The target is a YCII-related domain-containing protein from Emcibacteraceae.

Target sequence: MNRYEVAIYNEAVRQAYAEGKKHPNYDKAWGDLRYLEVEAESEEDALRIVEKHHPPRHGFIIGDIMLLKEFID

Starting nanobody, numbered sequentially along the chain: QVQLQESGGGLVQAGGSLRLSCAASGRTSSLRAVGWFRQAPGKEREFVATIILIDGSTYYTDSVKGRFTISRDNAKNTVYLQMNSLKPDDTAVYYCAATHSATYKWNPPEIRIYWGQGTQVTVSS

In silico complex, binder last:
């Protein structure tokens, strides 16, 4: 089990607010890059977890993923 | 920790074909898209093609549609660009690119892009 940091934002939100509109489902803050911490067994599992809650079809863009720490128990 | 290595470039006569390869190594299981870009002397690097790894969807710039095909071989961690009906205007250094986002739009600055070193393609008239 490892801890990952996933950089993410919503491009559809960013474009809506740049055009003076609102996004129907996500607030303005999602147009800015955020960093989510995820515990997972691998980098791919971490990404899969993030994509489940923040799917690409809803406008989410993964910027980067980093291993923060390996847990040795 | 992703390394990309292009191969398959060279000199070819107009109307000919080449197949470029992009071999990925390192932590590749979190990659979601692979693309090809090209840069001619004195010009900016331009998008050529993308394949989305999770579903195999492909996207091409208009000038290469019908002539170029992007494909993949998951067993070898390799993506290909088949280039047919080559024109002198296709002369460029071709770069492989990869990213963690399932996107064909590579321009947002937040997207981490891993670049290959490039391979020269020269199409003689």
């Amino acid at each position: 089990m490892n801890r990952y940091e996933v950089a993410i934002y919503n491009e559809a939100v960013r474009q809506a607010y740049a055009e003076g509109k609102k996004h129907p489902n996500y607030d303005k803050a999602w147009g800015d890059l955020r960093y989510l911490e995820v515990e997972a067994e691998s980098e791919e599992d971490a990404l899969r977890i993030v994509e489940k809650h923040h799917p690409p079809r809803h406008g989410f863009i993964i910027g980067d993923i980093m291993l923060l720490k390996e847990f040795i128990d | 920790q992703v390394q990309l290595q292009e191969s398959g470039g060279g000199l070819v006569q107009a109307g000919g074909s080449l197949r470029l390869s992009c071999a990925a190594s390192g932590r590749t299981s979190s990659l979601r898209a692979v693309g090809w870009f090209r840069q001619a002397p004195g010009k900016e690097r331009e998008f050529v093609a993308t394949i989305i790894l999770i579903d195999g969807s492909t996207y091409y710039t208009d000038s290469v549609k019908g002539r170029f095909t992007i494909s993949r071989d998951n067993a070898k961690n390799t993506v290909y660009l088949q280039m047919n009906s080559l024109k002198p205007d296709d002369t460029a250094v071709y770069y492989c690119a990869a990213t963690h986002s399932a996107t064909y739009k590579w321009n947002p600055p937040e997207i981490r892009i891993y670049w290959g070193q490039g391979t020269q393609v020269t199409v003689s008239s």

All structures and changes in binding described here are computed, and none has been checked by experiment.

## Round 1: R112W and Y114F

In the binder's CDR3, R112 forms a backbone hydrogen bond with target G63 and a salt bridge with D64, which binder Y114 grazes. With R112W and Y114F, the design ranks far lower than the start and has no reliable pose. Losing the positive charge beside D64 may contribute.

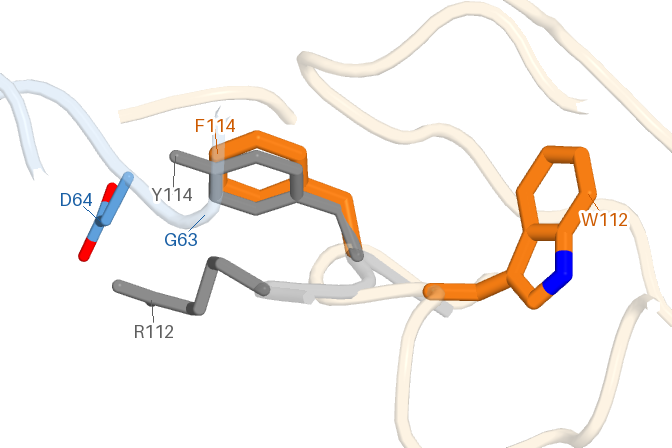
R112W and Y114F overlaid on the earlier pose near G63 and D64, with old side chains gray, new ones orange and target residues blue. Each close-up shows one of several predicted models, with close polar atoms joined by dashes; the description keeps to bonds found in a majority of the models.

## Round 2: S30T and H100Y

S30 in CDR1 hydrogen-bonds to target E43, and H100 in CDR3 rests against target I62 and I65. The predicted effect of S30T with H100Y is negative. T30 touches target E43, E44 and L47 without the hydrogen bond, while Y100 trades I62 for D64. The larger side chains may displace both loops.

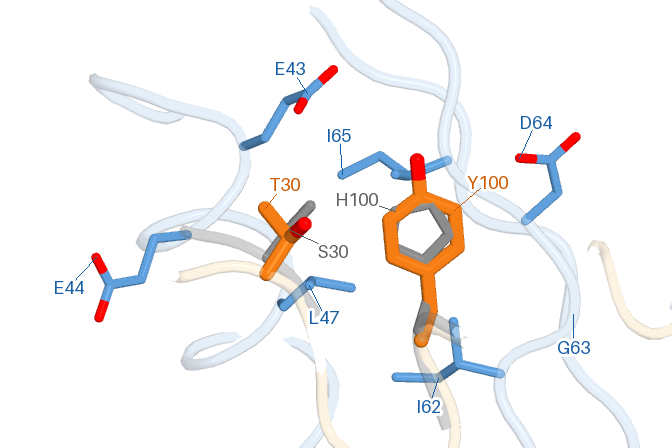
S30T and H100Y with target E43, E44, L47, I62, D64 and I65.

## Round 3: K105T and P109I

Neither K105 nor P109, both in CDR3, holds a steady target contact. Mutated to threonine and isoleucine, they give a design that scores below the start. T105 brushes target E11, binder E110 loses target L33, and binder I111 moves from I61 to G63. Removing the proline may reshape the loop.

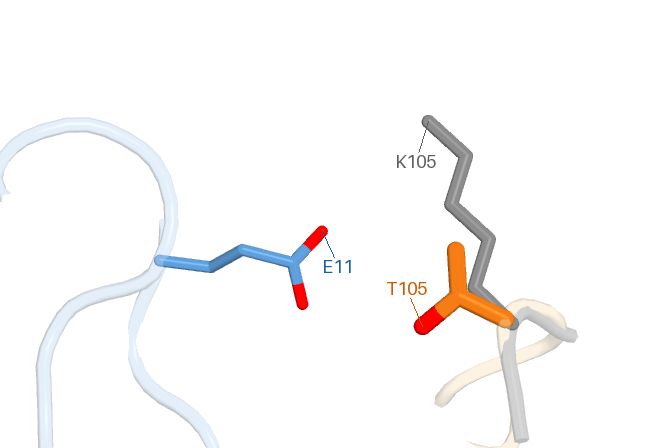
K105T beside target E11.

## Round 4: S30G and H100P

S30G removes the hydroxyl that bonds to target E43, and H100P replaces the ring lying against target I62 and I65. The variant is far less likely to bind, by the model, which cannot place it reliably. Both lost contacts and altered backbone flexibility could be responsible.

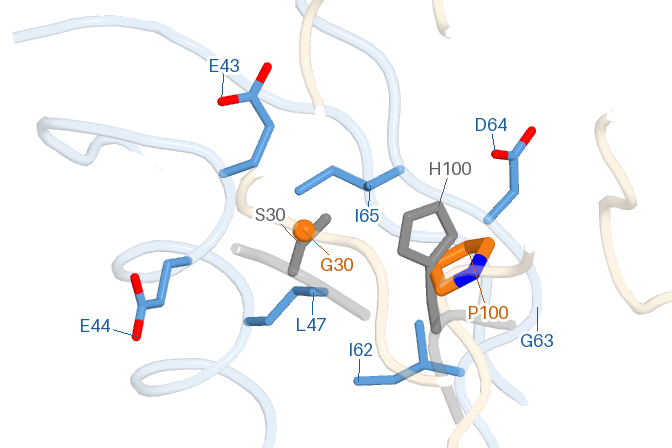
S30G and H100P near target E43, I62 and I65.

## Round 5: R112Y and Y114E

R112, paired with target G63 and D64, becomes tyrosine, and Y114, at the fringe of D64, becomes glutamate. The predicted effect is strongly negative, and the pose is uncertain. Removing a positive charge and adding a negative one probably suits the aspartate poorly.

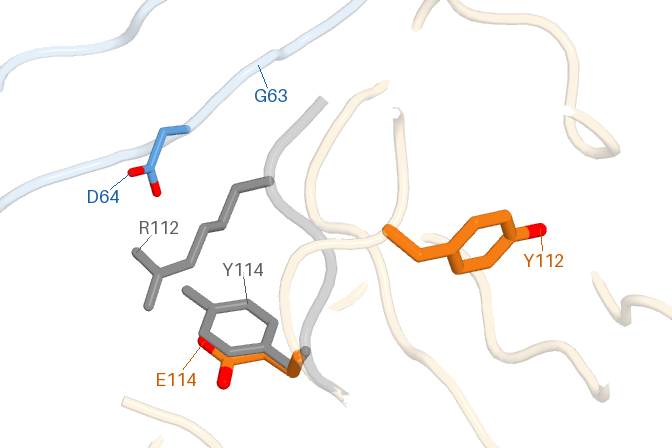
R112Y and Y114E overlaid on the earlier pose near target G63 and D64.

## Round 6: S30H and R32F

Both mutations fall in CDR1, where S30 bonds to target E43 and R32 lies along L47 to form a salt bridge with E51. This design scores far below the start, with no dependable pose. Bulky rings may be poor substitutes for these polar partners on an acidic helix.

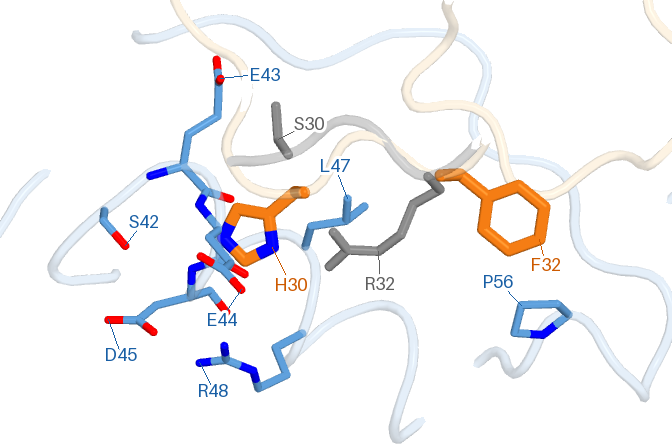
S30H and R32F overlaid on the earlier pose near target E43, E44, L47 and R48.

## Round 7: S30V and S101H

These serines form hydrogen bonds, S30 with target E43 and S101 in CDR3 with the backbone of target I62. S30V with S101H ranks far lower, and no convincing complex emerges. Valine has no side-chain donor, and histidine may be too large to sit against the strand.

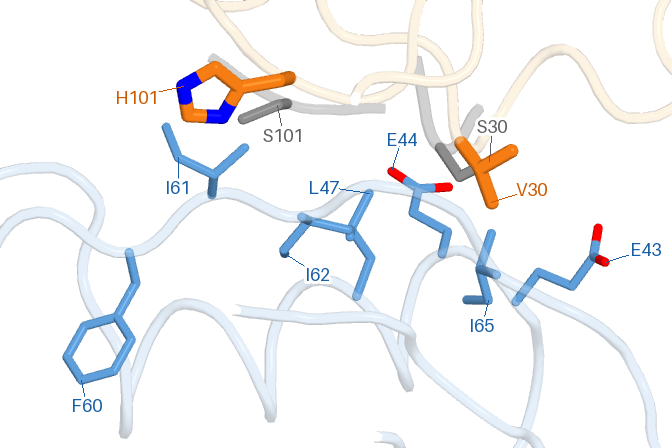
S30V and S101H near target E43, I61 and I62.

## Round 8: R32N and E110D

R32N and E110D shorten two residues that make salt bridges. R32 reaches target E51, while E110 in CDR3 reaches target R14 and also touches Y9 and L33. By the model, binding becomes much less likely, and the pose is unresolved. The shorter side chains may fall short of their partners.

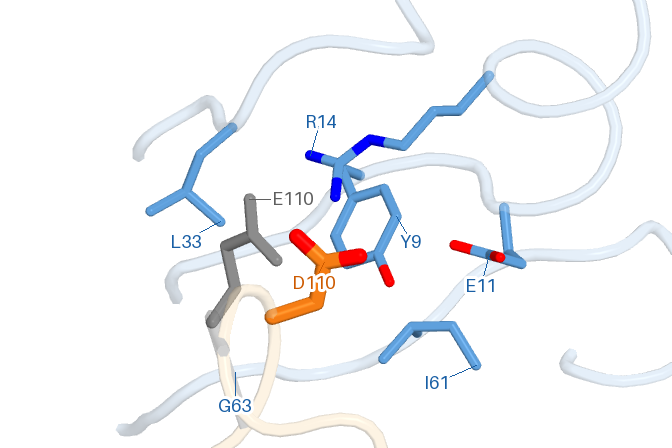
E110D overlaid on the earlier pose near target Y9, R14 and L33.

## Round 9: H100W and E110Q

H100W enlarges the ring against target I62 and I65, and E110Q neutralizes the partner of target R14. The pair scores below the start. W100 contacts target E43 and I65, binder S30 loses E43, and Q110 keeps only L33. Binder K105 gains bonds to target E11 and Q15, apparently too little to compensate.

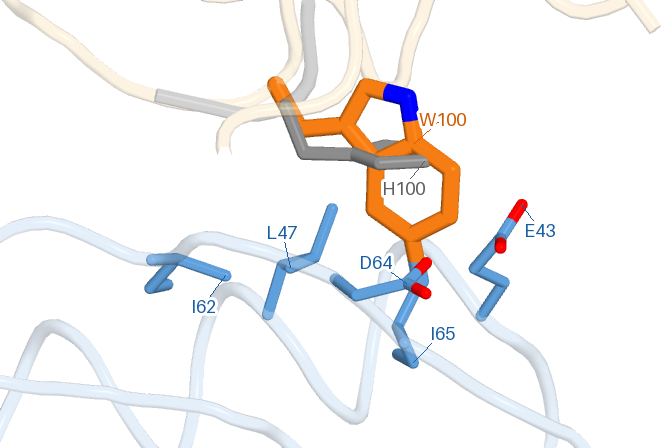
H100W with target E43, I62 and I65.

## Round 10: I111F

I111 in CDR3 sits against target I61. Changing it alone to phenylalanine has a large negative predicted effect and leaves no trustworthy pose. Both residues are hydrophobic, so the ring's size or shape is the likely problem.

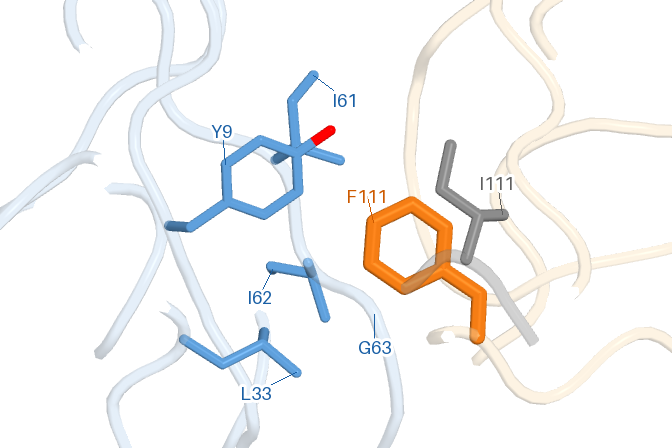
I111F near target Y9, L33, I61 and G63.

## Round 11: R32Q and T103N

R32Q removes the charge facing target E51, and T103N alters a CDR3 residue that skims target I61. The design ranks far lower and cannot be placed with confidence. Loss of the salt bridge would fit rounds 6 and 8, although R32 is never changed alone.

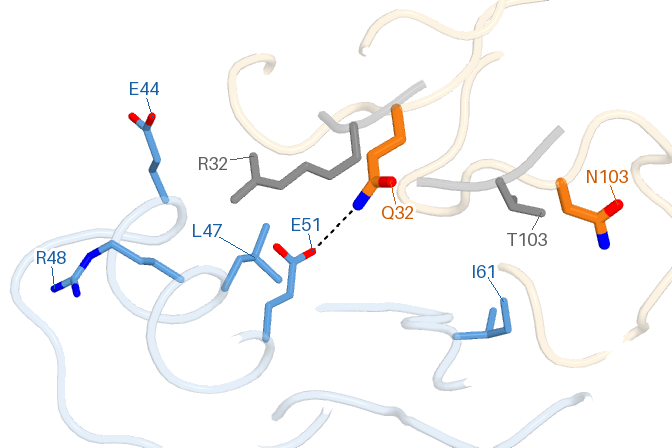
R32Q and T103N near target L47, E51 and I61.

## Round 12: P108D

P108 in CDR3 makes only glancing contact with target Y9. With aspartate here, the design is less likely to bind, by the model. D108 gains a hydrogen bond to Y9, but binder S101 loses its bond to the target I62 backbone. The proline may help hold the loop in position.

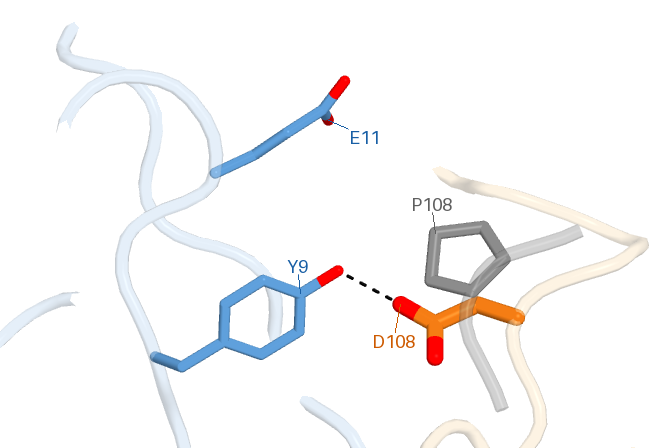
P108D with target Y9 and E11.

## Round 13: K105N

K105 has no lasting contact with the target in the starting design. K105N ranks higher and is carried forward as the best design so far. N105 only brushes target E11, as threonine did in round 3, so the contacts do not explain the gain.

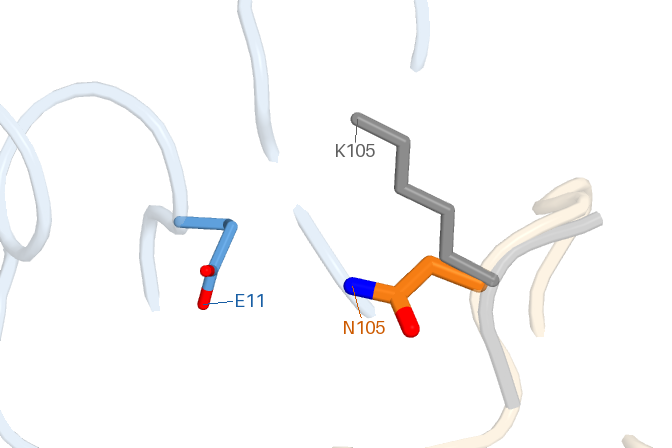
K105N beside target E11.

## Round 14: R27T and E110N

R27 in CDR1 forms a salt bridge with target E43, as E110 does with target R14. R27T with E110N scores far below the best design so far. T27 hardly reaches E43, and N110 touches Y9 and hydrogen-bonds to R14 but has no contact with L33. Reduced reach at either site could be the cause.

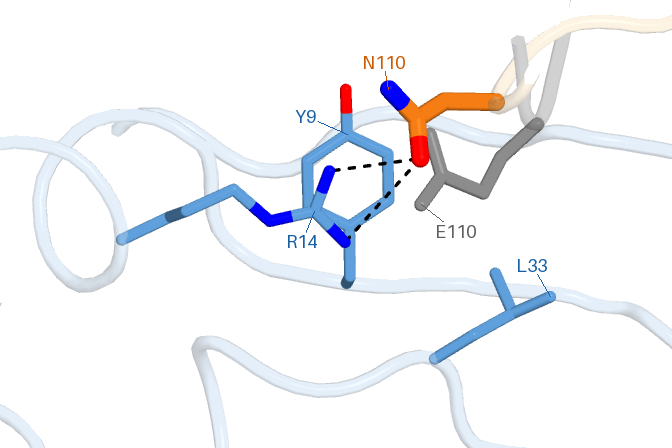
E110N with target Y9, R14 and L33.

## Round 15: S29R and S101G

S29 in CDR1 leans on target E44, and S101 bonds to the target I62 backbone. The predicted effect of S29R with S101G is positive, and both mutations are kept. R29 forms a salt bridge with E44, and G101 pairs backbone to backbone with I62. Binder T103 settles against target I61, though binder R27 loses its bridge to E43. Better charge matching and a closer approach to the strand may both help.

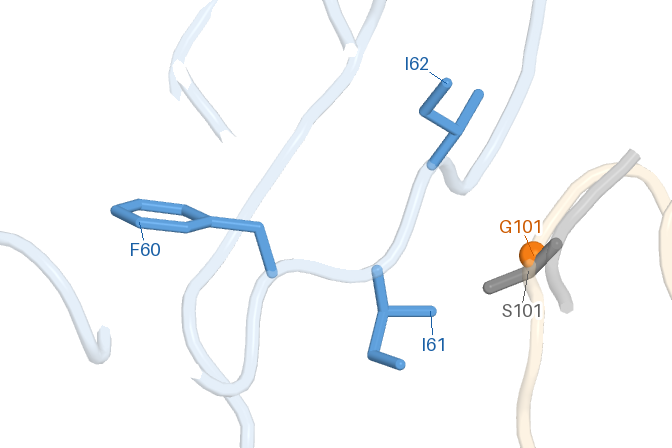
S101G beside target F60, I61 and I62.

## Round 16: N107Q

N107 in CDR3 has no stable target contact. N107Q ranks about level with the best design so far and is not kept. Glutamine also stays clear of the target, which probably explains the similar result.

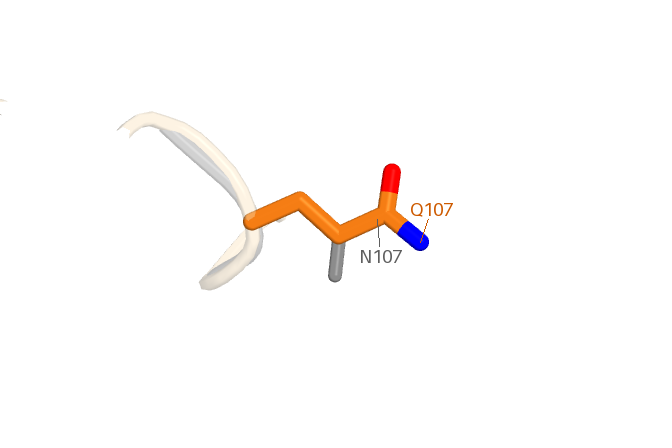
N107Q, with no target residue close enough to draw.

## Round 17: H100P and G101R

H100 lies against target I62 and I65, and G101 bonds to the I62 backbone. H100P with G101R makes binding far less likely, by the model, and the pose becomes uncertain. Proline may distort the backbone, while arginine may crowd the strand.

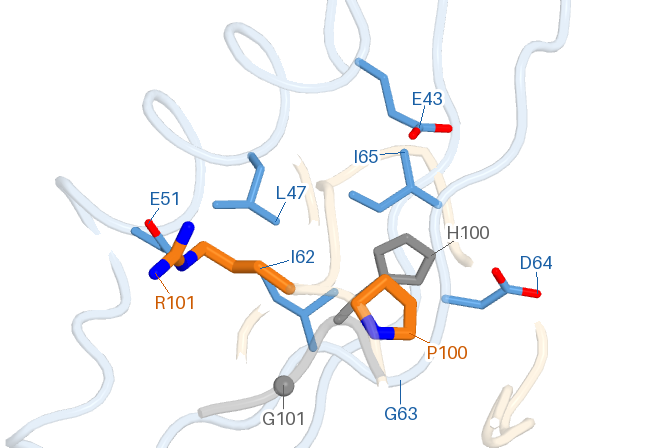
H100P and G101R overlaid on the earlier pose near target I62, D64 and I65.

## Round 18: P109K and E110Y

P109 makes no steady contact, while E110 bridges to target R14 and touches L33. P109K with E110Y scores above the best design so far, and both are carried forward. Y110 nestles against target Y9, R14, D32 and L33, whereas K109 just grazes L33. Binder R27 regains its bridge to target E43, and binder I111 meets G63. The broad ring plausibly outweighs the lost salt bridge, though its effect is not isolated.

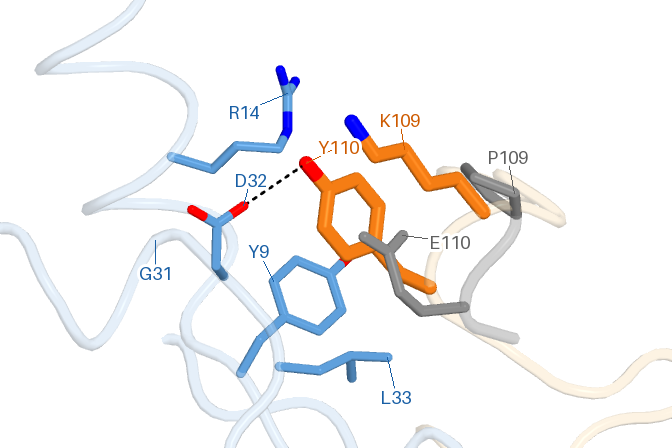
P109K and E110Y with target Y9, R14, D32 and L33.

## Round 19: G101S and R112V

G101 and R112 make backbone hydrogen bonds with target I62 and G63, respectively, and R112 also lies against D64. G101S with R112V ranks far lower and yields no reliable pose. Earlier designs tolerate serine at 101, so losing the arginine is the likelier cause.

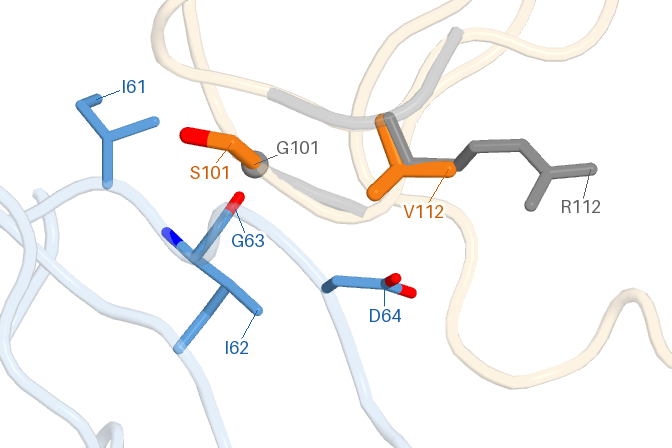
G101S and R112V overlaid on the earlier pose near target I62, G63 and D64.

## The best design and what the target favors

The best design overall comes from round 18 and carries S29R, S101G, K105N, P109K and E110Y. It ranks far higher than the start, and its interface is predicted with confidence.

Final sequence: QVQLQESGGGLVQAGGSLRLSCAASGRTRSLRAVGWFRQAPGKEREFVATIILIDGSTYYTDSVKGRFTISRDNAKNTVYLQMNSLKPDDTAVYYCAATHGATYNWNPKYIRIYWGQGTQVTVSS

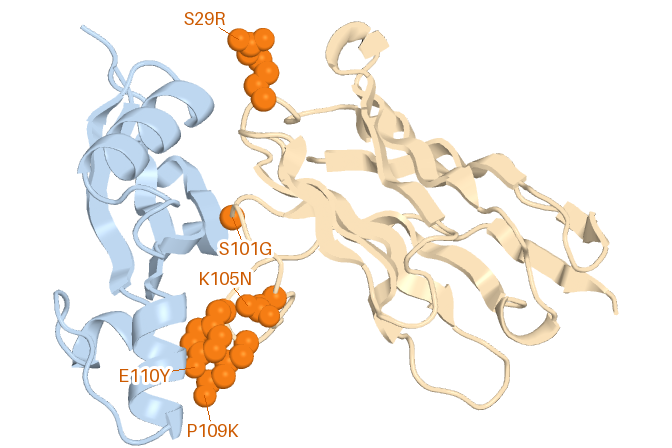
The final complex, with the target pale blue, the binder pale orange and the mutated side chains as orange spheres.

Against the target's acidic helix, the predictions favor arginines at binder positions 27, 29 and 32, facing E43, E44 and E51, although R29 also sits near the like charge of target R48. A small hydrogen-bond donor, serine, suits binder position 30 beside E43.

Along the target strand from I61 to I65, they favor histidine at binder position 100, glycine at 101, isoleucine at 111 and arginine at 112, with 101 and 112 bonding to the target backbone. They also favor tyrosine at 110, spread across target Y9, R14 and L33, and asparagine at 105, which hydrogen-bonds to target E11 in the final model.

The predictions discourage phenylalanine at 111 and aspartate in place of P108. Less certainly, because these mutations come in pairs, they argue against replacing S30, R32, H100 or R112, putting bulk at 101, or shortening the side chain at 110.